Scientist: What is the target, and where does the binder sit?

Colleague: It is a YbjN domain-containing protein from Corynebacterium, possibly just one domain. The site runs along a helix and onto neighbouring loops. All structures and outcomes here are computed predictions, which real binding may not follow.

Scientist: The target sequence is MRAINLARVATAFKNIGVETELDSNQLNIIQLRVPIAASVESGQLLVLAADWDLELDNTPELQRDLFFRINDFHRKYTRIKIAMDTENEHAVLSFFDVISCHPGLSDSLLELTLQSSLGGLIHAAYELSSQIPGADVSPAPTTEWGGV

The starting design, an 82-residue minibinder, is RRERREEEKEEAREEMKERLDENKERVKKELDEELEEAEDSDDDDEEVIRWLKSVIKNVDKFFEEFLEGWLFLLDLMYDDDD

Folding the sequences together gives this model.
């Protein structure tokens, strides 16, 4: 088993049919307008993050409702973490999966890990978004959120 | 026009299913080889072998979960007027 790096992650994405674009030090998935990015931290942590725009005004009432729903989600699912941006005009939820890959992963284990993480992030985003009346279940374009 | 979008959606769904099925079979083969090498190695680690067996046991589940999520996103991309 070998240490991971961003180049290996990019190759693994290609092998599983996921198209990505390198931006700074992360890979952005571009194939389906899916707002998911992957990065490698300290050579040992694989991080996948998804930003999900609900297309709802970020009102205090909605933020309170989302806070309770996120807490309930964390009680049920222990691996995926959710954060809410309280300053954005639209309600945006950030989903994270942080994976320790010490001492490394084989190519096949890396591919399977990426698939498992992507599947988990997509299912988490759908499950939570579908519970919110009026929420848009479509993911936001990556370029919109990458405009920092 | 709608017929064209439905045809494009079904082609994209079928392409992804076919790609993932081929990829699943390749990954299963490669993991079986990794397990065999680990079992034959002088440096074999009982914990690594146990972990590989567990992963191999669950490969179909991992692929099914990923495919379901990916096809959901594909459908959303094509069904945006609902």
């Amino acid at each position: 088993m070998r240490a991971i790096n961003l180049a290996r992650v990019a190759t693994a994405f290609k092998n599983i049919g996921v198209e990505t674009e390198l931006d700074s030090n992360q890979l952005n998935i571009i194939q389906l307008r899916v707002p998911i990015a992957a990065s490698v931290e300290s050579g040992q942590l694989l991080v996948l993050a998804a930003d999900w725009d609900l297309e709802l005004d970020n009102t205090p009432e909605l933020q309170r409702d989302l806070f309770f729903r996120i807490n309930d989600f964390h009680r049920k699912y222990t691996r995926i973490k959710i954060a809410m941006d309280t300053e954005n005009e639209h309600a945006v939820l950030s989903f994270f999966d942080v994976i320790s890959c010490h001492p490394g992963l084989s190519d096949s284990l890396l591919e399977l890990t990426l698939q498992s993480s992507l599947g988990g992030l997509i299912h988490a985003a759908y499950e939570l978004s579908s519970q919110i009346p009026g929420a848009d279940v479509s993911p936001a374009p990556t370029t919109e959120w990458g405009g920092v | 026009r709608r017929e064209r979008r439905e045809e494009e959606k079904e082609e994209a769904r079928e392409e992804m299913k076919e790609r993932l099925d081929e990829n699943k079979e390749r990954v299963k083969k490669e993991l079986d080889e990794e397990l065999e090498e680990a079992e034959d190695s002088d440096d074999d680690d009982e914990e690594v072998i146990r972990w590989l067996k567990s992963v191999i046991k669950n490969v179909d589940k991992f692929f099914e979960e990923f495919l379901e999520g990916w096809l959901f996103l594909l459908d959303l991309m094509y069904d945006d007027d609902d």

Each variant alters the incumbent, the best binder so far. What does E30Y do?

Colleague: Computed binding drops sharply. Binder E30, in helix 1, hydrogen-bonds to target S108, and with tyrosine no reliable pose emerges. The ring may be too bulky there.

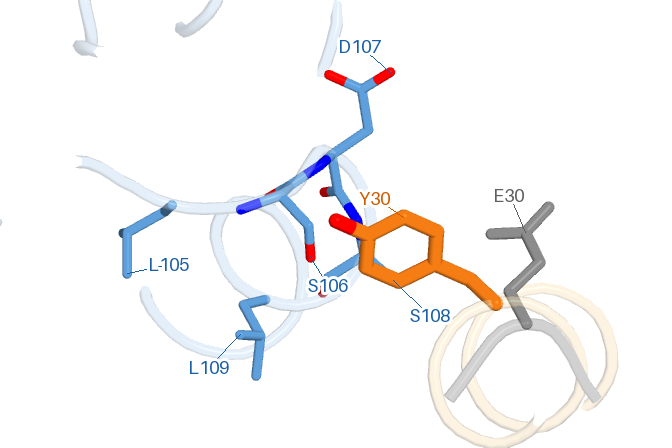
E30Y overlaid on the earlier pose near target S106, S108 and L109, with the old side chain gray, the new orange and target residues blue. In every panel, a dashed line is a polar contact in that particular model; the description keeps to bonds found in a majority of the models.

Scientist: And L73D, in helix 2?

Colleague: It is far more likely to bind, by the model, and becomes the incumbent. Leucine rested against target L32, V34 and I122. Aspartate hydrogen-bonds to the target's R33 and V34 backbone and to Y126, while binder L76 and M77 gain contact with R33. This greasy-looking patch apparently offers backbone NH groups that suit a carboxylate.

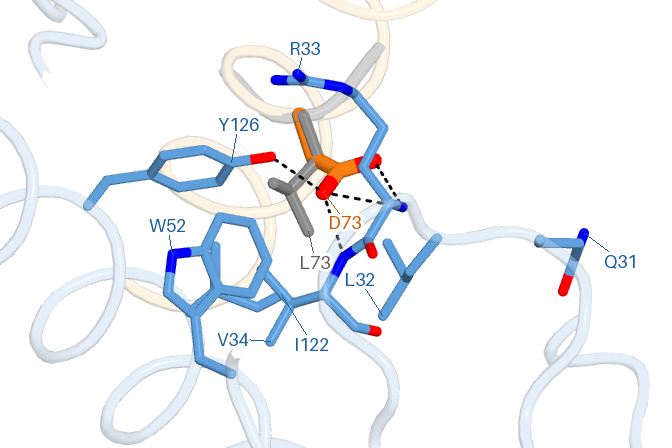
L73D with target L32, R33, V34 and Y126.

Scientist: What about F66Q?

Colleague: Computed binding goes down steeply. Binder F66 lies against Q115 and L118 on the target helix, and glutamine leaves the pose uncertain, probably because it cannot replace that broad nonpolar surface.

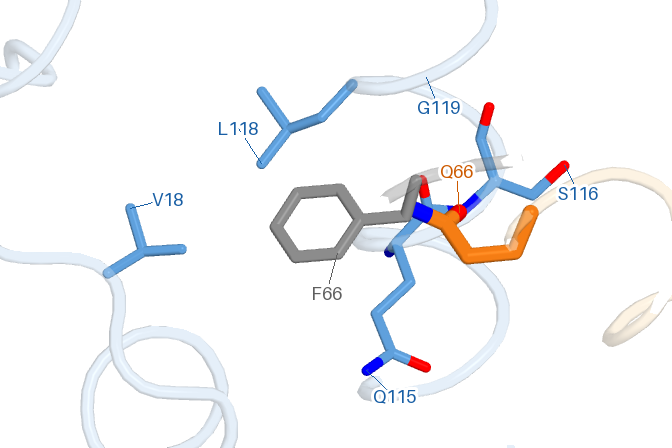
F66Q with target Q115, L118 and G119.

Scientist: Suppose we combine L31E, E65H, G69A and L76E.

Colleague: That variant is much less likely to bind, by the model, and has no dependable pose. Binder L31 covered target S108 and L109, and L76 met R33 and Y126, so charging those leucines may be costly. Binder E65 and G69 only grazed target H123. No substitution can be singled out.

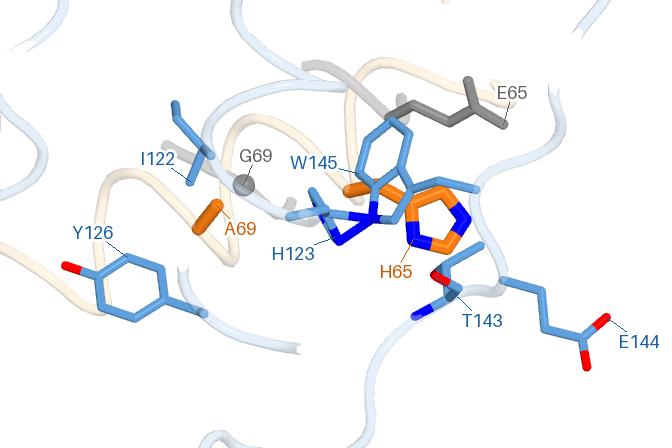
E65H and G69A overlaid on the earlier pose near target I122, H123 and Y126.

Scientist: V27H with D73E?

Colleague: Computed binding falls a long way, and no clear pose remains. Glutamate keeps the charge but may be too long for aspartate's hydrogen bonds. Alternatively, histidine may crowd target S108 and E111, which valine just brushed.

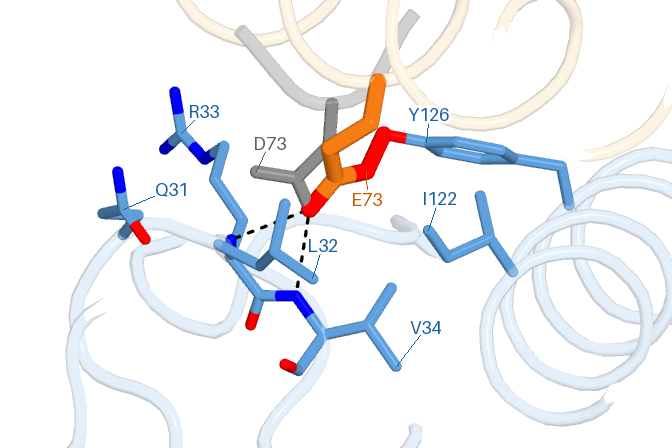
D73E with target R33, V34 and Y126.

Scientist: How about W51R and V55G, in helix 2?

Colleague: Computed binding goes up, and both are kept. Tryptophan lay on target L105 and L109; arginine hydrogen-bonds to the backbone of S100, C101 and H102, whose carbonyls plausibly suit its positive tip. Glycine gives up valine's contact with target L109, and binder F62 gains S116. The gain belongs to the pair.

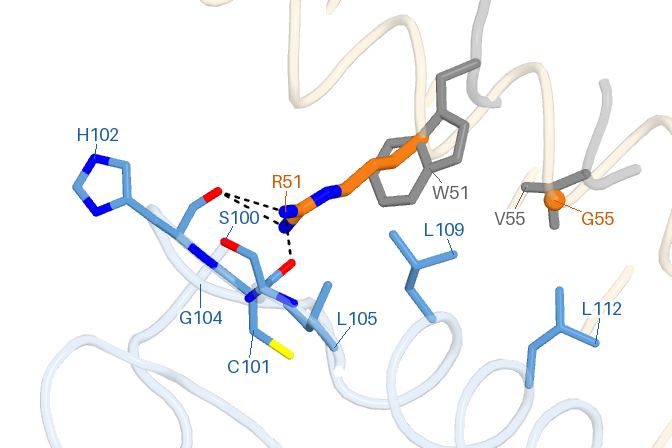
W51R and V55G with target S100, C101, H102 and L109.

Scientist: What does E68N do?

Colleague: Computed binding holds level, so the incumbent stays. Glutamate leaned on target H123 and asparagine has no lasting partner, suggesting that contact is dispensable.

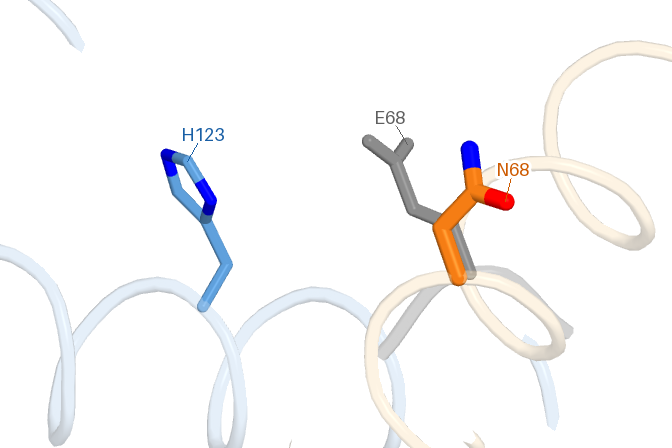
E68N with target H123.

Scientist: Take E25P, D45N, E65H and M77A together.

Colleague: By the model, this variant is more likely to bind, and it takes over as incumbent. Binder H65 keeps glutamate's backbone hydrogen bond to target H123, adds a side-chain one, and nestles against G119 and H123. A77 retains target R33 but loses L32, while P25 and N45 have no steady partners. Binder R19 also gains target K14 and I16. Histidine is a plausible contributor, but is never tested alone.

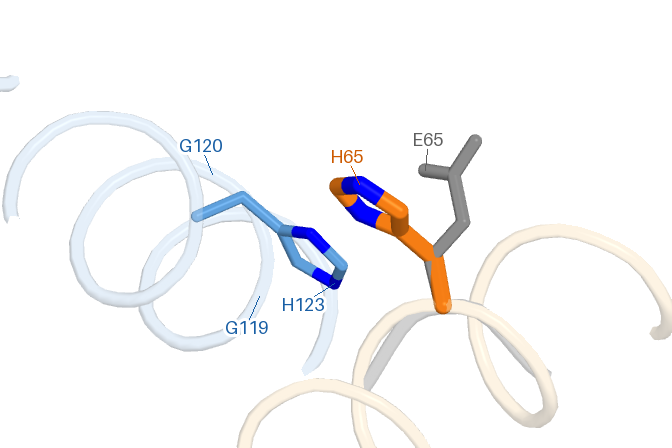
E65H with target G119, G120 and H123.

Scientist: And F62A, F66L, G69Y and D73Q?

Colleague: Computed binding goes down heavily. The pose shifts, with tyrosine now against target L118 and I122. Binder A62 loses target S116, L66 loses L118 and G119, and Q73 keeps only a hydrogen bond to the R33 backbone. Smaller side chains and added bulk at 69 may together unseat helix 2.

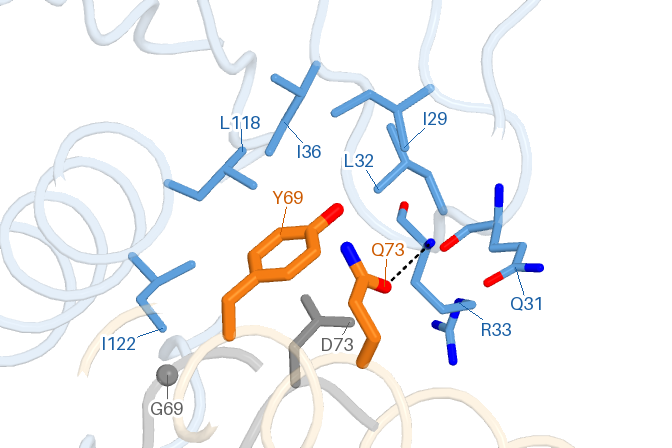
D73Q and G69Y with target R33, L118 and I122.

Scientist: What happens with V48Y, E68D, W70M and A77E?

Colleague: It is far less likely to bind, by the model. The pose moves, and binder D68 and E77 let go of target H123 and R33. Y48 extends beyond target M1 to L105 and L109. Methionine meets target V18, Q31 and L32 as tryptophan did, perhaps filling that space less well.

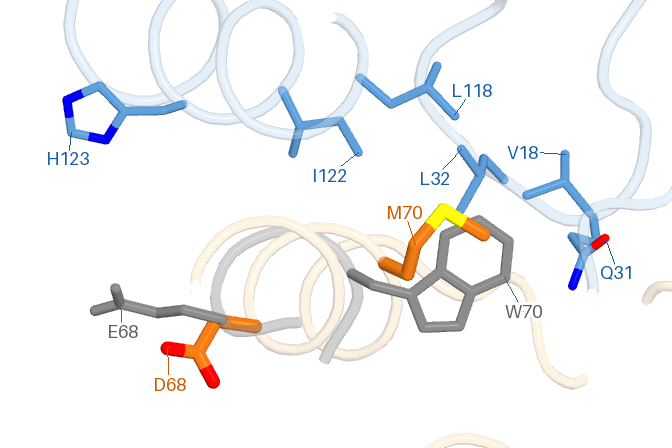
W70M and E68D with target V18, Q31, L32 and H123.

Scientist: R26L alone?

Colleague: Computed binding goes down. Binder R26 forms a salt bridge with target E111, whereas leucine finds no partner. Binder N23 switches to E111, apparently without making up for the lost charge pair.

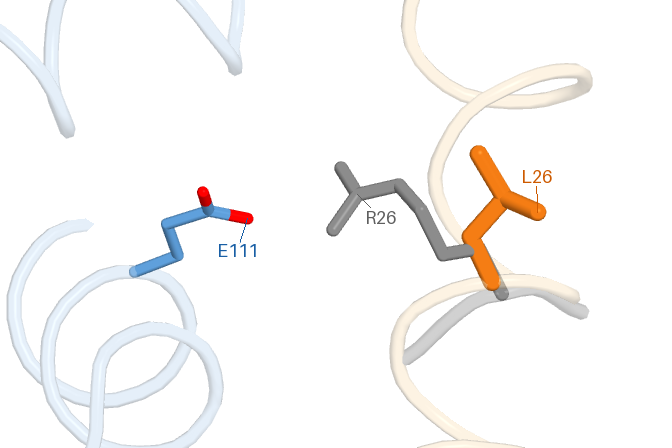
R26L with target E111.

Scientist: What of L20E, R26V, D73N and A77Q?

Colleague: There is a large fall in computed binding, with no trustworthy pose. Valine cannot form the salt bridge to target E111, and asparagine removes the charge facing the R33 backbone. Either could matter, as could changing binder L20, near target Q115, or A77, against R33.

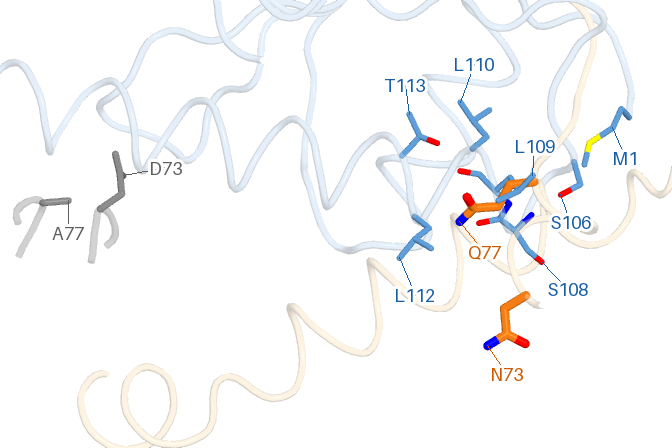
D73N and A77Q overlaid on the earlier pose, with target M1, S108, L109 and L112 drawn.

Scientist: Does F62Y change anything?

Colleague: It is about as likely to bind, by the model, and is not kept. Both rings rest on target L112 and S116, so the hydroxyl seems merely tolerated.

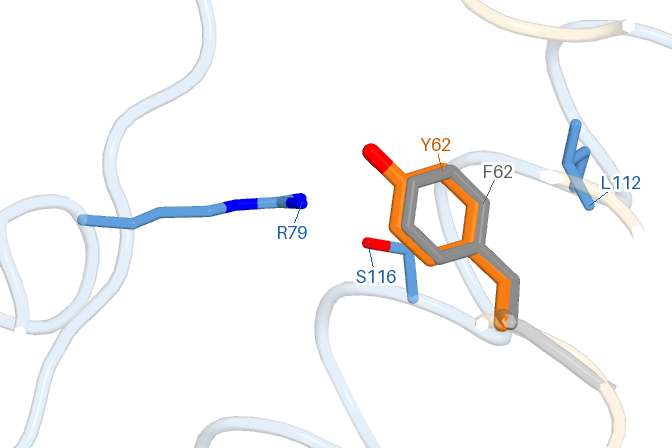
F62Y with target L112 and S116.

Scientist: And K28R?

Colleague: Computed binding is essentially unchanged, and the incumbent stands. Neither side chain at this helix 1 position holds onto the target.

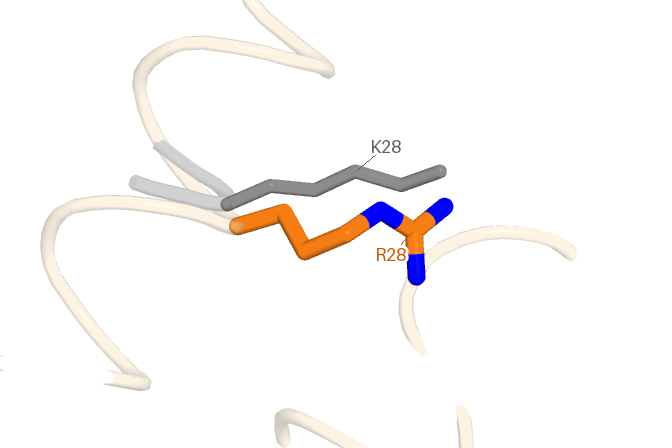
K28R, with no target residue close enough to draw.

Scientist: What about V48Y by itself?

Colleague: Computed binding stays about the same, so valine remains. Tyrosine keeps target M1, adds L109 and hydrogen-bonds to S106, but binder R51 loses its bonds to target C101 and H102, perhaps an even trade. This substitution alone therefore does not explain the earlier combination's fall.

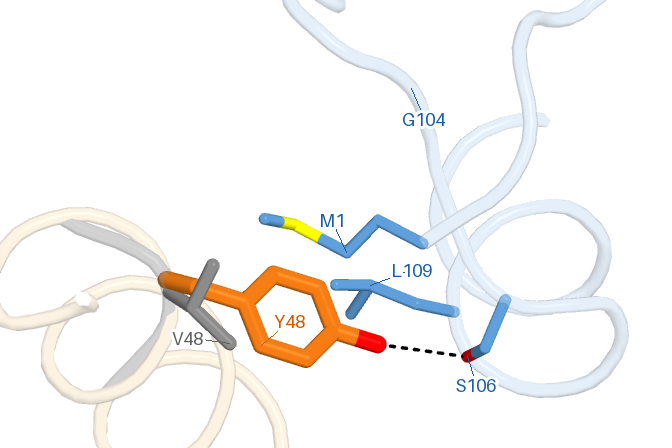
V48Y with target M1, S106 and L109.

Scientist: Consider N23H, R51L, F62V and F66Y.

Colleague: The model makes that less likely to bind. Leucine cannot reproduce arginine's hydrogen bonds to target S100 through H102, and histidine trades a bond to the N15 backbone for contact with I16. Binder V62 still reaches target L112, while Y66 loses I16 and G119. The lost hydrogen bonds may contribute.

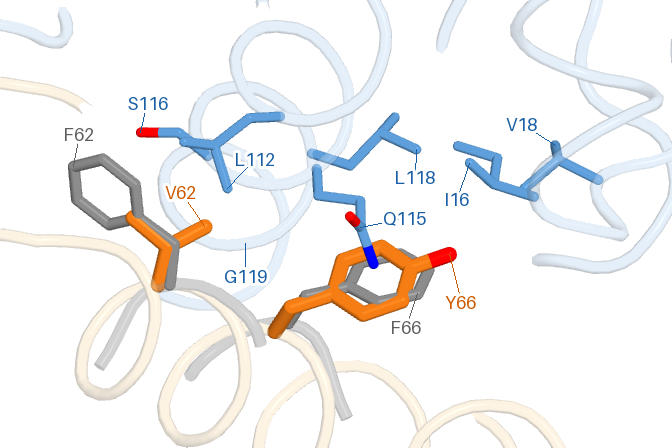
F66Y and F62V with target L112, Q115, L118 and G119.

Scientist: V27Y, E34Y, R51S and F63T?

Colleague: Down goes computed binding. Serine seems too short for the target backbone that R51 reached. Binder Y34 loses glutamate's hydrogen bonds to target S106 and S108, and T63 bonds to Q115 but leaves L112. New bonds from binder Y27 to target E111 and Q115 apparently do not compensate.

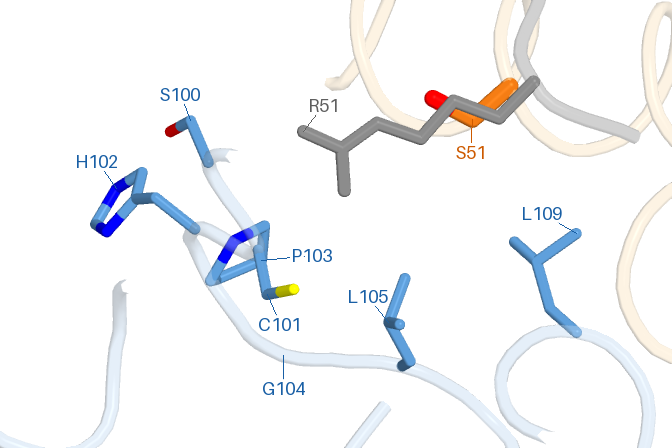
R51S with target S100, C101 and H102.

Scientist: How do F63I, G69A, D73Q and D81L fare?

Colleague: That variant is much less likely to bind, by the model. Isoleucine only skims target L112 and Q115, where phenylalanine sat. Binder A69 meets target I122 but loses glycine's backbone bond to H123. Glutamine still bonds to the target's R33 and V34 backbone, but lacks the charge and the bond to Y126. Binder position 81 stays clear of the target. Blame cannot be apportioned.

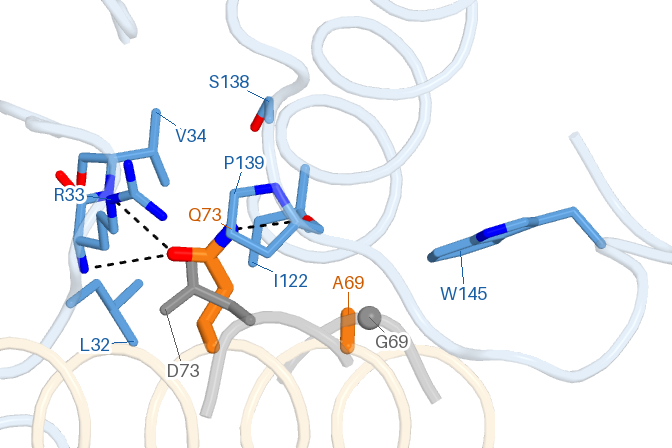
D73Q and G69A with target R33, V34, I122 and P139.

Scientist: And E34D?

Colleague: Computed binding hardly moves, and glutamate stays. Aspartate also hydrogen-bonds to target S106 and S108, so either length seems to serve.

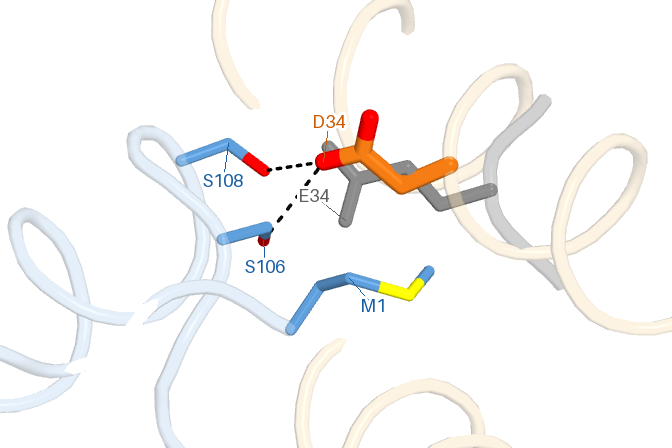
E34D with target M1, S106 and S108.

Scientist: Which design is best overall?

Colleague: The incumbent carrying E25P, D45N, W51R, V55G, E65H, L73D and M77A. By the model, it is far more likely to bind than the start, with a confidently predicted interface. Its sequence is RRERREEEKEEAREEMKERLDENKPRVKKELDEELEEAEDSDDDNEEVIRRLKSGIKNVDKFFEHFLEGWLFDLDLAYDDDD

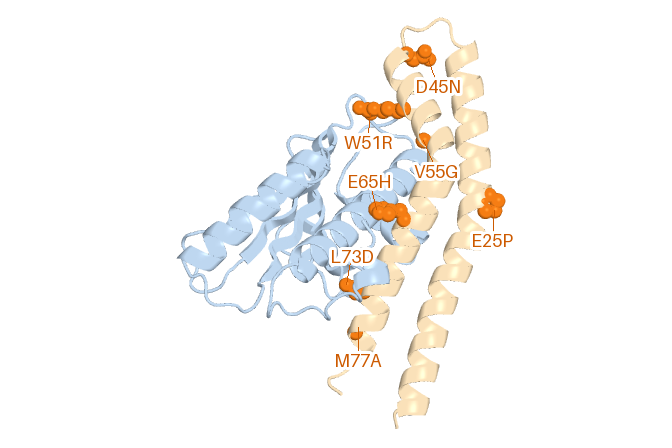
The final complex, with the target pale blue, the binder pale orange and side chains that differ from the start as orange spheres.

Scientist: So what does this target want from a binder?

Colleague: The predictions favor a nonpolar middle with polar anchors around it. Binder F66 covers target Q115 and L118, supported by L31, F63, W70 and an aromatic ring at 62. The clearest anchor is binder D73, facing the target's R33 and V34 backbone and Y126. Binder R26 pairs with target E111, and acids at 30 and 34 meet its serines. R51, against the target's S100 to H102 backbone, and H65, against H123, are favored too, though only tested in combinations.

The predictions argue against tyrosine at binder position 30, glutamine at 66 and losing the positive charge at 26. Replacing D73 or enlarging G69 also looks risky, although other substitutions always came along. Binder positions 28, 48 and 68 tolerate the single changes tried.